Designing a nanobody against a Bacilli XRE family regulator

How can a nanobody grip a surface that mixes hydrocarbon, charge and exposed backbone? The site on this XRE family transcriptional regulator from Bacilli spans helices and short loops, with nonpolar side chains lying close to glutamates and a lysine. A binder must cover the nonpolar parts without leaving polar groups stranded from water.

Target sequence, possibly one domain of the protein: MLRITLAAARVNVGMKQEEAAEALSAILGEKVTRQKVAYYEQHPDDTPIKFANAFSKIYNISRDNIFFNCESTLSYTIKNRREVS

Starting nanobody: QVQLVESGGGSVQAGGSLRLSCAASGQISYAGVFGWFRQAPGKEREGVAALAQILGSTYYADSVKGRFTVSLDNAKNTVYLQMNSLKPEDTALYYCAAKHFSRSGFLEPEKYKYWGQGTQVTVSA

Structure prediction before any mutation:
Amino acid sequence: MLRITLAAARVNVGMKQEEAAEALSAILGEKVTRQKVAYYEQHPDDTPIKFANAFSKIYNISRDNIFFNCESTLSYTIKNRREVS
Amino acid sequence: QVQLVESGGGSVQAGGSLRLSCAASGQISYAGVFGWFRQAPGKEREGVAALAQILGSTYYADSVKGRFTVSLDNAKNTVYLQMNSLKPEDTALYYCAAKHFSRSGFLEPEKYKYWGQGTQVTVSA
């Protein structure tokens, strides 16, 4: 499975961090700053699930194809159950 | 990154209808805004209609409200402009354009990054 960074996903669709922040704000219904986008690009393992889903939507790429630096903690239990099965 | 190709232009009598298509290709953001613009000879390019997918919203110039409808087929990455009740003053070169999401500037051509080549619409009296 090919995975790319959050920054690469944004660049692939030609968006600046400011533009991503505006789109995220619209989709999430809350203010998202450029600084917040930059923060998650530098610290992908701190990305909440709601932001990971929103990034996936605005960049038109599956969440599974973006590095969030260890798969989010919420996905861990579900993934381990299925892999053990 | 994004390429836009318009089609569907032509000549029609006043009162008629045309449907313009804009095929989009390349890496397209779901947050993209699509717009239709037109330019008549000797006039400035003006906004006609726009669609902000992320908001589920459409925007229209006053001169075309109730007559034109913009829509998007996500499966085909194609934006449409249905033009009904056409008037001679609708005669123009029609362009498809795209930009990244912002909360304003939907009908402002200077806010758009990607442009098609244009398709001519001629409405005779």
């Amino acid at each position: 499975m090919l995975r790319i960074t959050l920054a690469a996903a944004r660049v692939n669709v030609g968006m600046k961090q400011e533009e991503a922040a505006e789109a995220l704000s619209a989709i999430l219904g809350e203010k998202v700053t450029r600084q917040k986008v930059a923060y998650y690009e530098q610290h992908p393992d701190d990305t909440p699930i709601k932001f990971a889903n929103a990034f996936s939507k605005i960049y038109n790429i599956s969440r599974d194809n973006i590095f969030f630096n260890c798969e989010s903690t919420l996905s861990y239990t579900i993934k381990n159950r299925r892999e053990v099965s | 990154q994004v390429q836009l190709v318009e089609s569907g232009g032509g000549s029609v009598q006043a009162g008629g209808s045309l449907r313009l298509s804009c095929a989009a290709s390349g890496q397209i953001s779901y947050a993209g805004v699509f717009g239709w613009f037109r330019q008549a000879p000797g006039k400035e390019r003006e906004g006609v209609a726009a669609l902000a997918q992320i908001l589920g919203s459409t925007y229209y110039a006053d001169s075309v409200k109730g007559r034109f409808t913009v829509s998007l087929d996500n499966a085909k990455n194609t934006v449409y402009l249905q033009m009904n009740s056409l008037k001679p003053e609708d005669t123009a070169l029609y362009y498809c354009a795209a930009k990244h999401f912002s909360r304003s500037g939907f009908l402002e051509p200077e806010k758009y990054k990607y442009w098609g080549q244009g398709t001519q619409v001629t409405v005779s009296a």

All structures and binding effects here, however plausible, are computed predictions rather than measurements. Numbering is sequential along each chain, not by an antibody convention.

In the starting model, the binder's CDR1 loop lies against target V13, K57 and I58. Its CDR2 covers target A23 and I27, while CDR3 meets target G14, M15, E19, E22, A23 and A26. Each trial makes one substitution in the current lead, the best binder so far, and is compared with it.

1. Problem: What happens when H100D puts a carboxylate into CDR3? Solution: Computed binding goes down. Binder H100 hydrogen-bonds to the backbone of target G14 and rests against G14, M15 and E19, whereas the variant has no reliable pose. Aspartate lacks a ring and a side-chain hydrogen-bond donor, and its charge may repel target E19. The starting design remains the lead.

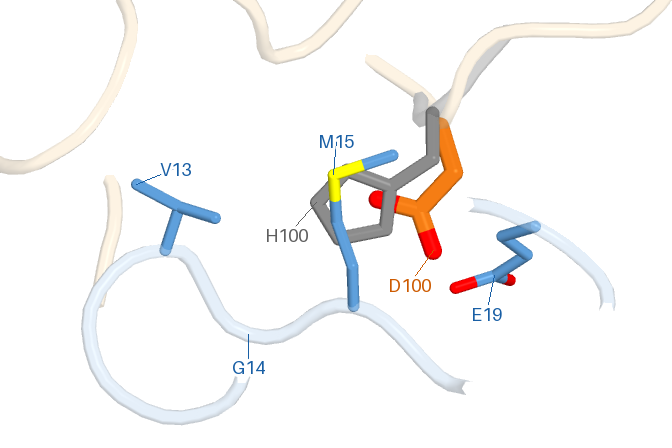
H100D laid onto the earlier design's pose, with the old side chain gray, the new one orange, and target V13, G14, M15 and E19 blue. These views use one predicted model apiece and draw its polar contacts as dashes; the text follows the consensus of the predictions, so the two can differ.

2. Problem: How does L55I, which moves a branch point in CDR2, affect the complex? Solution: The variant scores about level with the current lead. Both side chains only graze target A26, so their difference in shape probably matters little. L55 stays.

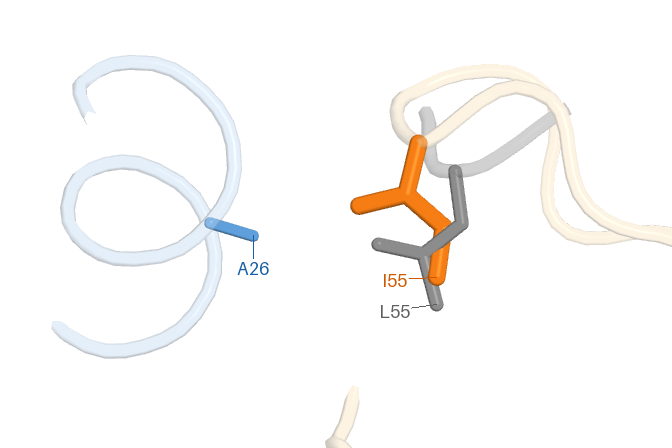
L55I beside target A26.

3. Problem: What does the larger ring system of H100W do in CDR3? Solution: It is predicted to stabilize the complex. W100 keeps histidine's contacts, including the hydrogen bond to the target G14 backbone, and also reaches target V13, although binder S29 loses touch with that valine. The indole plausibly covers more nonpolar surface while still offering a ring NH. This variant becomes the current lead.

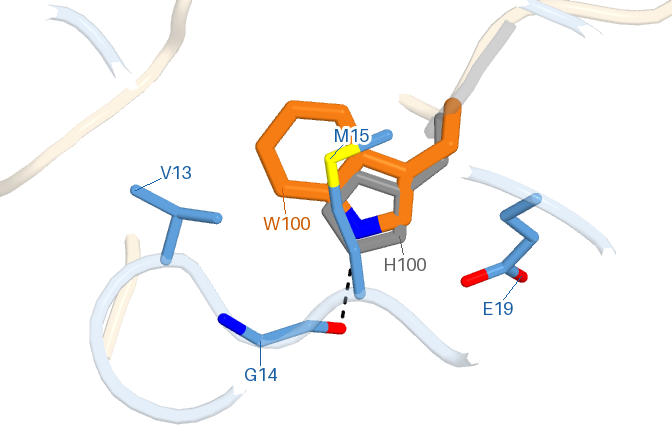
H100W with target V13, G14, M15 and E19.

4. Problem: How does the compact, branched side chain of W100V fare? Solution: It gives a large predicted loss, and no dependable pose emerges. Valine is probably too short to span target V13, G14, M15 and E19 as tryptophan does, and its side chain cannot hydrogen-bond. W100 is retained.

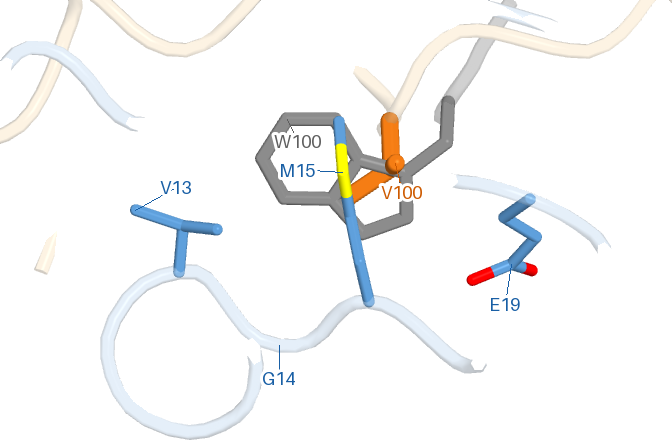
W100V with target V13, G14, M15 and E19.

5. Problem: What follows from placing an indole in CDR1 with A31W? Solution: The calculation strongly disfavors it. The methyl group of binder A31 sits against target I58, but with tryptophan the binder cannot be placed with confidence. The space may be too tight for a ring, and A31 stays.

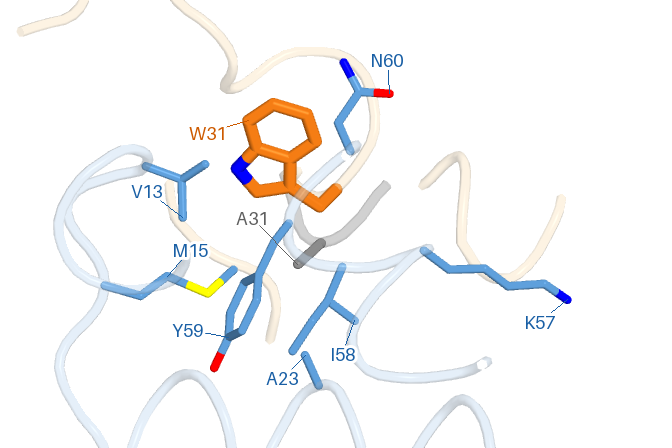
A31W among target V13, M15, A23, K57, I58, Y59 and N60.

6. Problem: What about A31L, an aliphatic side chain of intermediate size? Solution: This scores far below the current lead, again without a trustworthy pose. Leucine is a natural chemical partner for target I58, so the likelier difficulty is lack of room. Alanine is kept.

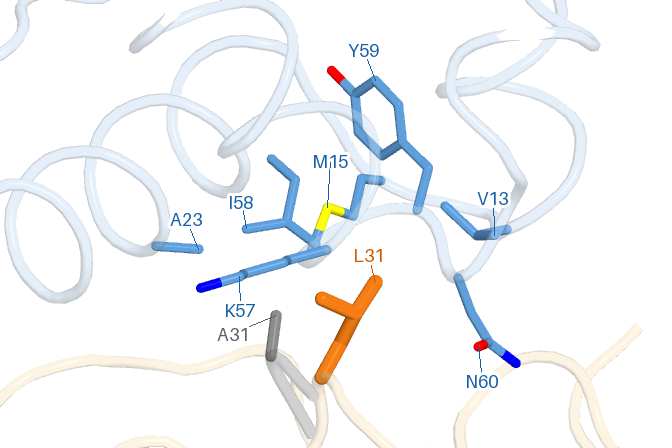
A31L near target I58 and its neighbors K57, Y59 and N60.

7. Problem: How does the complex respond when I54F makes a CDR2 side chain aromatic? Solution: Computed binding falls sharply. In the current lead, binder I54 fits against target A23, A26 and I27; the variant's pose is uncertain. Both residues are hydrophobic, which suggests that this helix face suits a branched chain better than a broad, rigid ring. I54 remains.

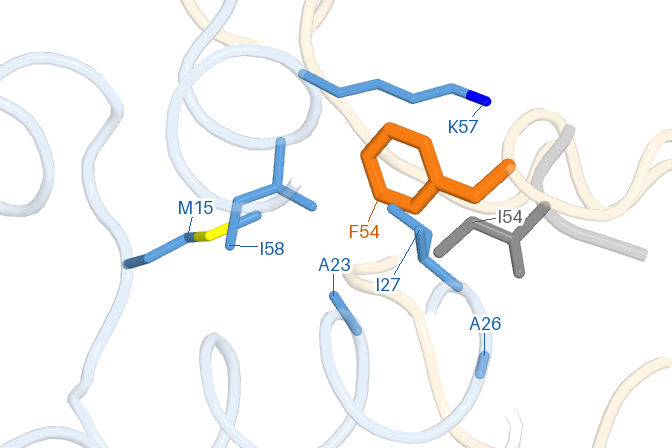
I54F with target M15, A23, A26, I27, K57 and I58.

8. Problem: What does the flexible, positively charged chain of A31K do in CDR1? Solution: It is predicted to destabilize the complex severely, and no reliable pose replaces the one in which alanine meets target I58. Charge near target K57 might contribute, but extra bulk is what all three replacements share, so crowding is the simplest inference. A31 stays.

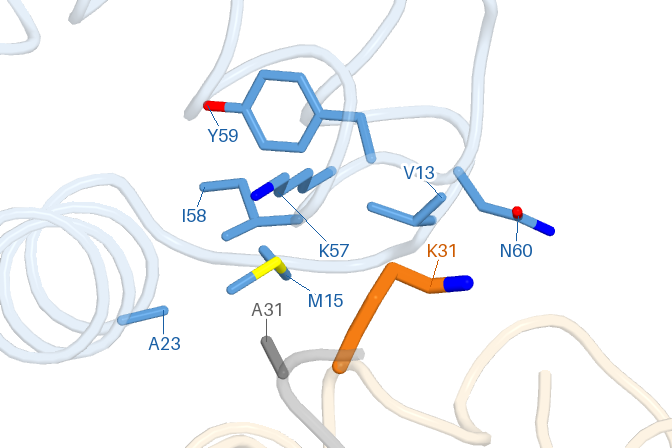
A31K near target K57, I58, Y59 and N60.

9. Problem: What is the effect of constraining the CDR3 backbone with W100P? Solution: The predicted loss is large, and the pose is unresolved. Proline has neither the reach to cover target V13 through M15 and E19 nor an NH to offer the G14 backbone. It may also distort the loop. The current lead keeps W100.

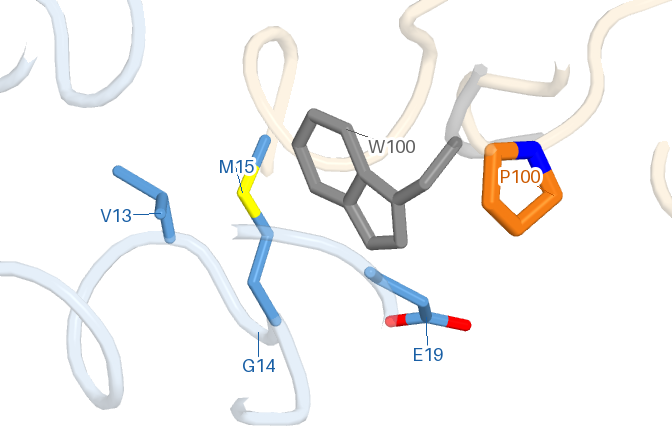
W100P with target V13, G14, M15 and E19.

10. Problem: How much does one added methyl group, from S29T in CDR1, matter? Solution: It brings a large predicted gain. In the current lead, binder S29 only hydrogen-bonds to the backbone of target I58. T29 preserves that bond and also nestles against target V13, I58, Y59 and N60. Threonine retains the hydroxyl, while its methyl probably fills space that serine leaves empty. The current lead now carries T29 and W100.

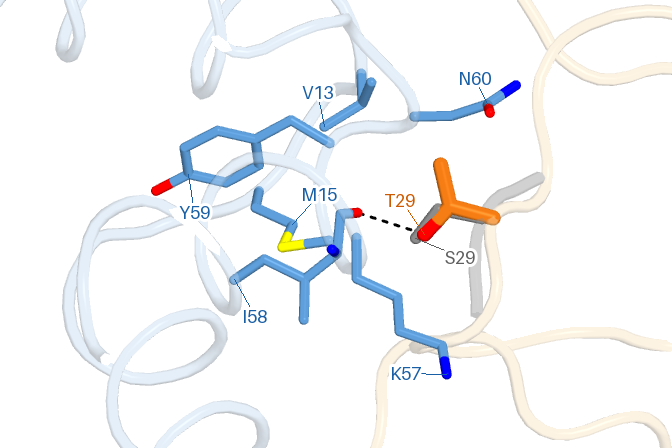
S29T among target V13, M15, K57, I58, Y59 and N60.

11. Problem: What happens when K113S shortens and neutralizes a CDR3 side chain? Solution: The variant scores below the current lead. Binder K113 hydrogen-bonds to the target G14 backbone and forms a salt bridge with target E19, whereas serine makes no lasting contact. Lost reach and lost charge could both contribute, and this trial cannot separate them. K113 is kept.

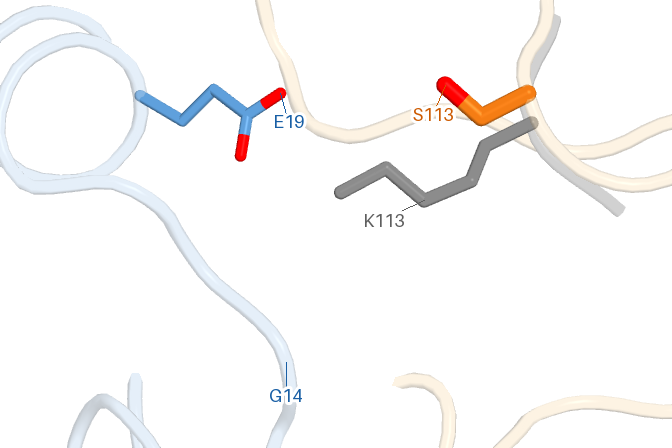
K113S with target G14 and E19.

12. Problem: How does adding a ring hydroxyl through F101Y in CDR3 turn out? Solution: It is disfavored by the calculation. Binder F101 lies on target E22 and A26; tyrosine lies on A23 and A26, while binder S102 picks up E22. The hydroxyl may unsettle the ring's fit, though this exchange of contacts does not clearly explain the loss. F101 stays.

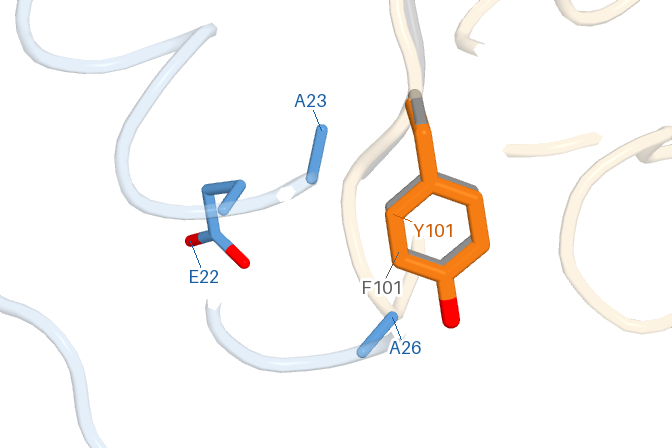
F101Y with target E22, A23 and A26.

13. Problem: What does a smaller hydrophobe, F101V, do at the same position? Solution: Computed binding goes down. Valine touches only target A23, and the pose shifts. Binder I54 gains target K57 and I58, and binder R103 gains target S25, but binder T29 loses its hydrogen bond and its packing with target I58 and Y59. Together with the tyrosine result, this suggests that a plain aromatic ring seats the binder best. F101 is retained.

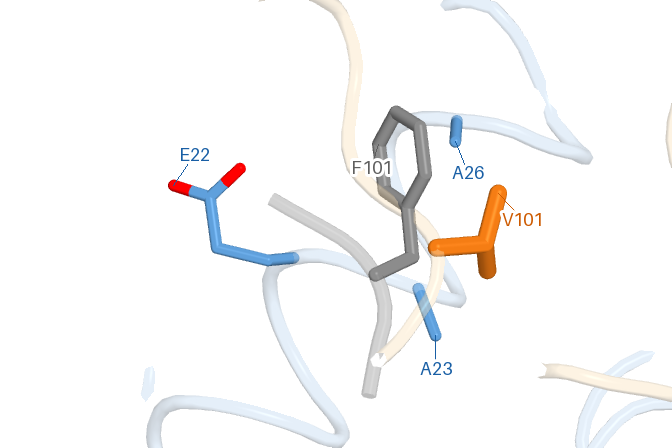
F101V with target E22, A23 and A26.

14. Problem: How does W100F, an aromatic ring without nitrogen, perform in CDR3? Solution: It scores far below the current lead. F100 still touches target G14, M15 and E19, but loses V13 and the G14 hydrogen bond. Binder A31 gains target M15, while binder T29 again loses its hold on target I58 and Y59. Across all variants at position 100, a flat ring bearing an NH appears to matter, with tryptophan adding useful area over histidine. W100 stays.

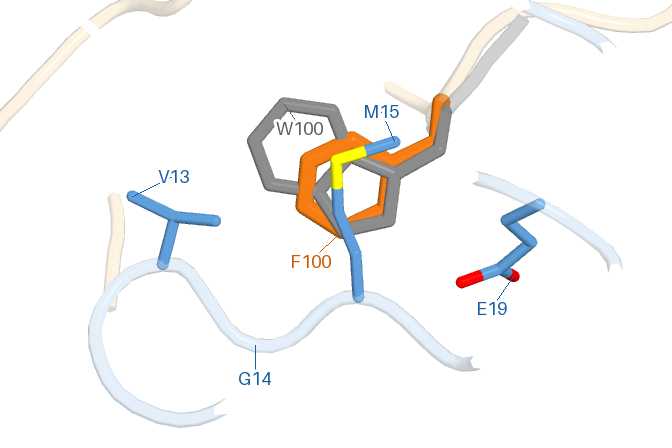
W100F with target V13, G14, M15 and E19.

15. Problem: What comes of removing a CDR3 side chain with R103G? Solution: The result is a predicted loss. Binder R103 only brushes target E22 and A26, and glycine brushes E22 alone, so direct contacts explain little. Arginine may offer longer-range attraction to the glutamate, or glycine may loosen the loop. R103 remains.

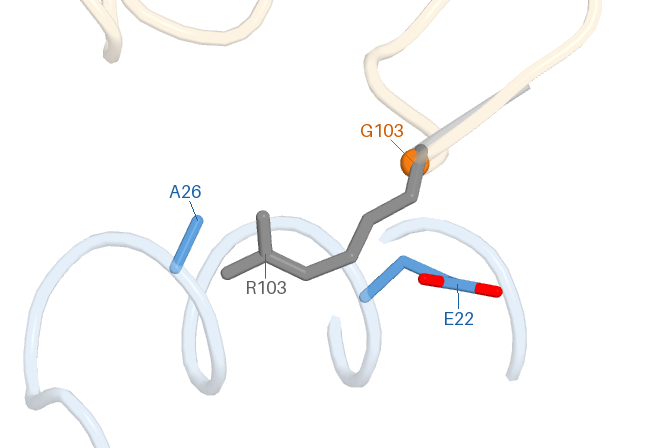
R103G with target E22 and A26.

16. Problem: What comes of adding a CDR1 side chain with G32L? Solution: The calculation favors it. Neither residue contacts the target steadily. Elsewhere, the backbone of binder I28 gains a hydrogen bond to target N60, and the salt bridge between binder K113 and target E19 disappears. Leucine may help set the shape of CDR1, but the contacts do not establish the cause. The substitution is carried forward.

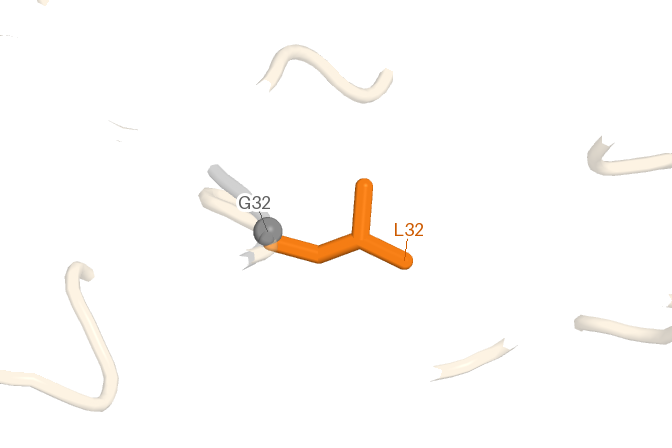
G32L, with no target residue close enough to be drawn.

The best design overall combines S29T, G32L and H100W. It scores far above the starting nanobody, and its interface is predicted with confidence.

Final nanobody: QVQLVESGGGSVQAGGSLRLSCAASGQITYALVFGWFRQAPGKEREGVAALAQILGSTYYADSVKGRFTVSLDNAKNTVYLQMNSLKPEDTALYYCAAKWFSRSGFLEPEKYKYWGQGTQVTVSA

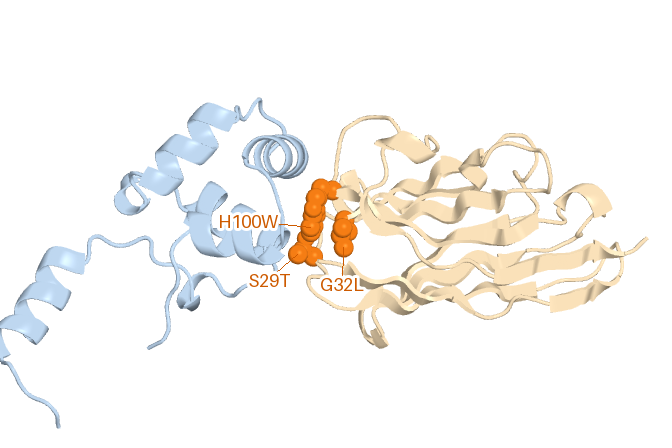
The whole final complex, with the target pale blue, the binder pale orange, and the side chains changed by S29T, G32L and H100W as orange spheres.

What does this target want from a binder? The predictions favor nonpolar packing paired with hydrogen bonds to the target backbone. Binder W100 supplies a broad, NH-bearing ring over target V13, G14, M15 and E19, and binder T29 supplies a hydroxyl and a methyl beside target I58. Along the target helix from E22 to I27, the calculation prefers branched isoleucine at binder position 54 and phenylalanine at 101. Binder Q27 and Y30 also contact the target, though neither is varied here.

Around this core, the predictions favor alanine at binder position 31, leucine over glycine at 32, and the long, basic side chains of R103 and K113, although the K113 salt bridge is absent from the final model. Position 55 accepts leucine or isoleucine. They disfavor bulk at 31, phenylalanine at 54, tyrosine or valine at 101, and side chains at 100 that lack a ring NH.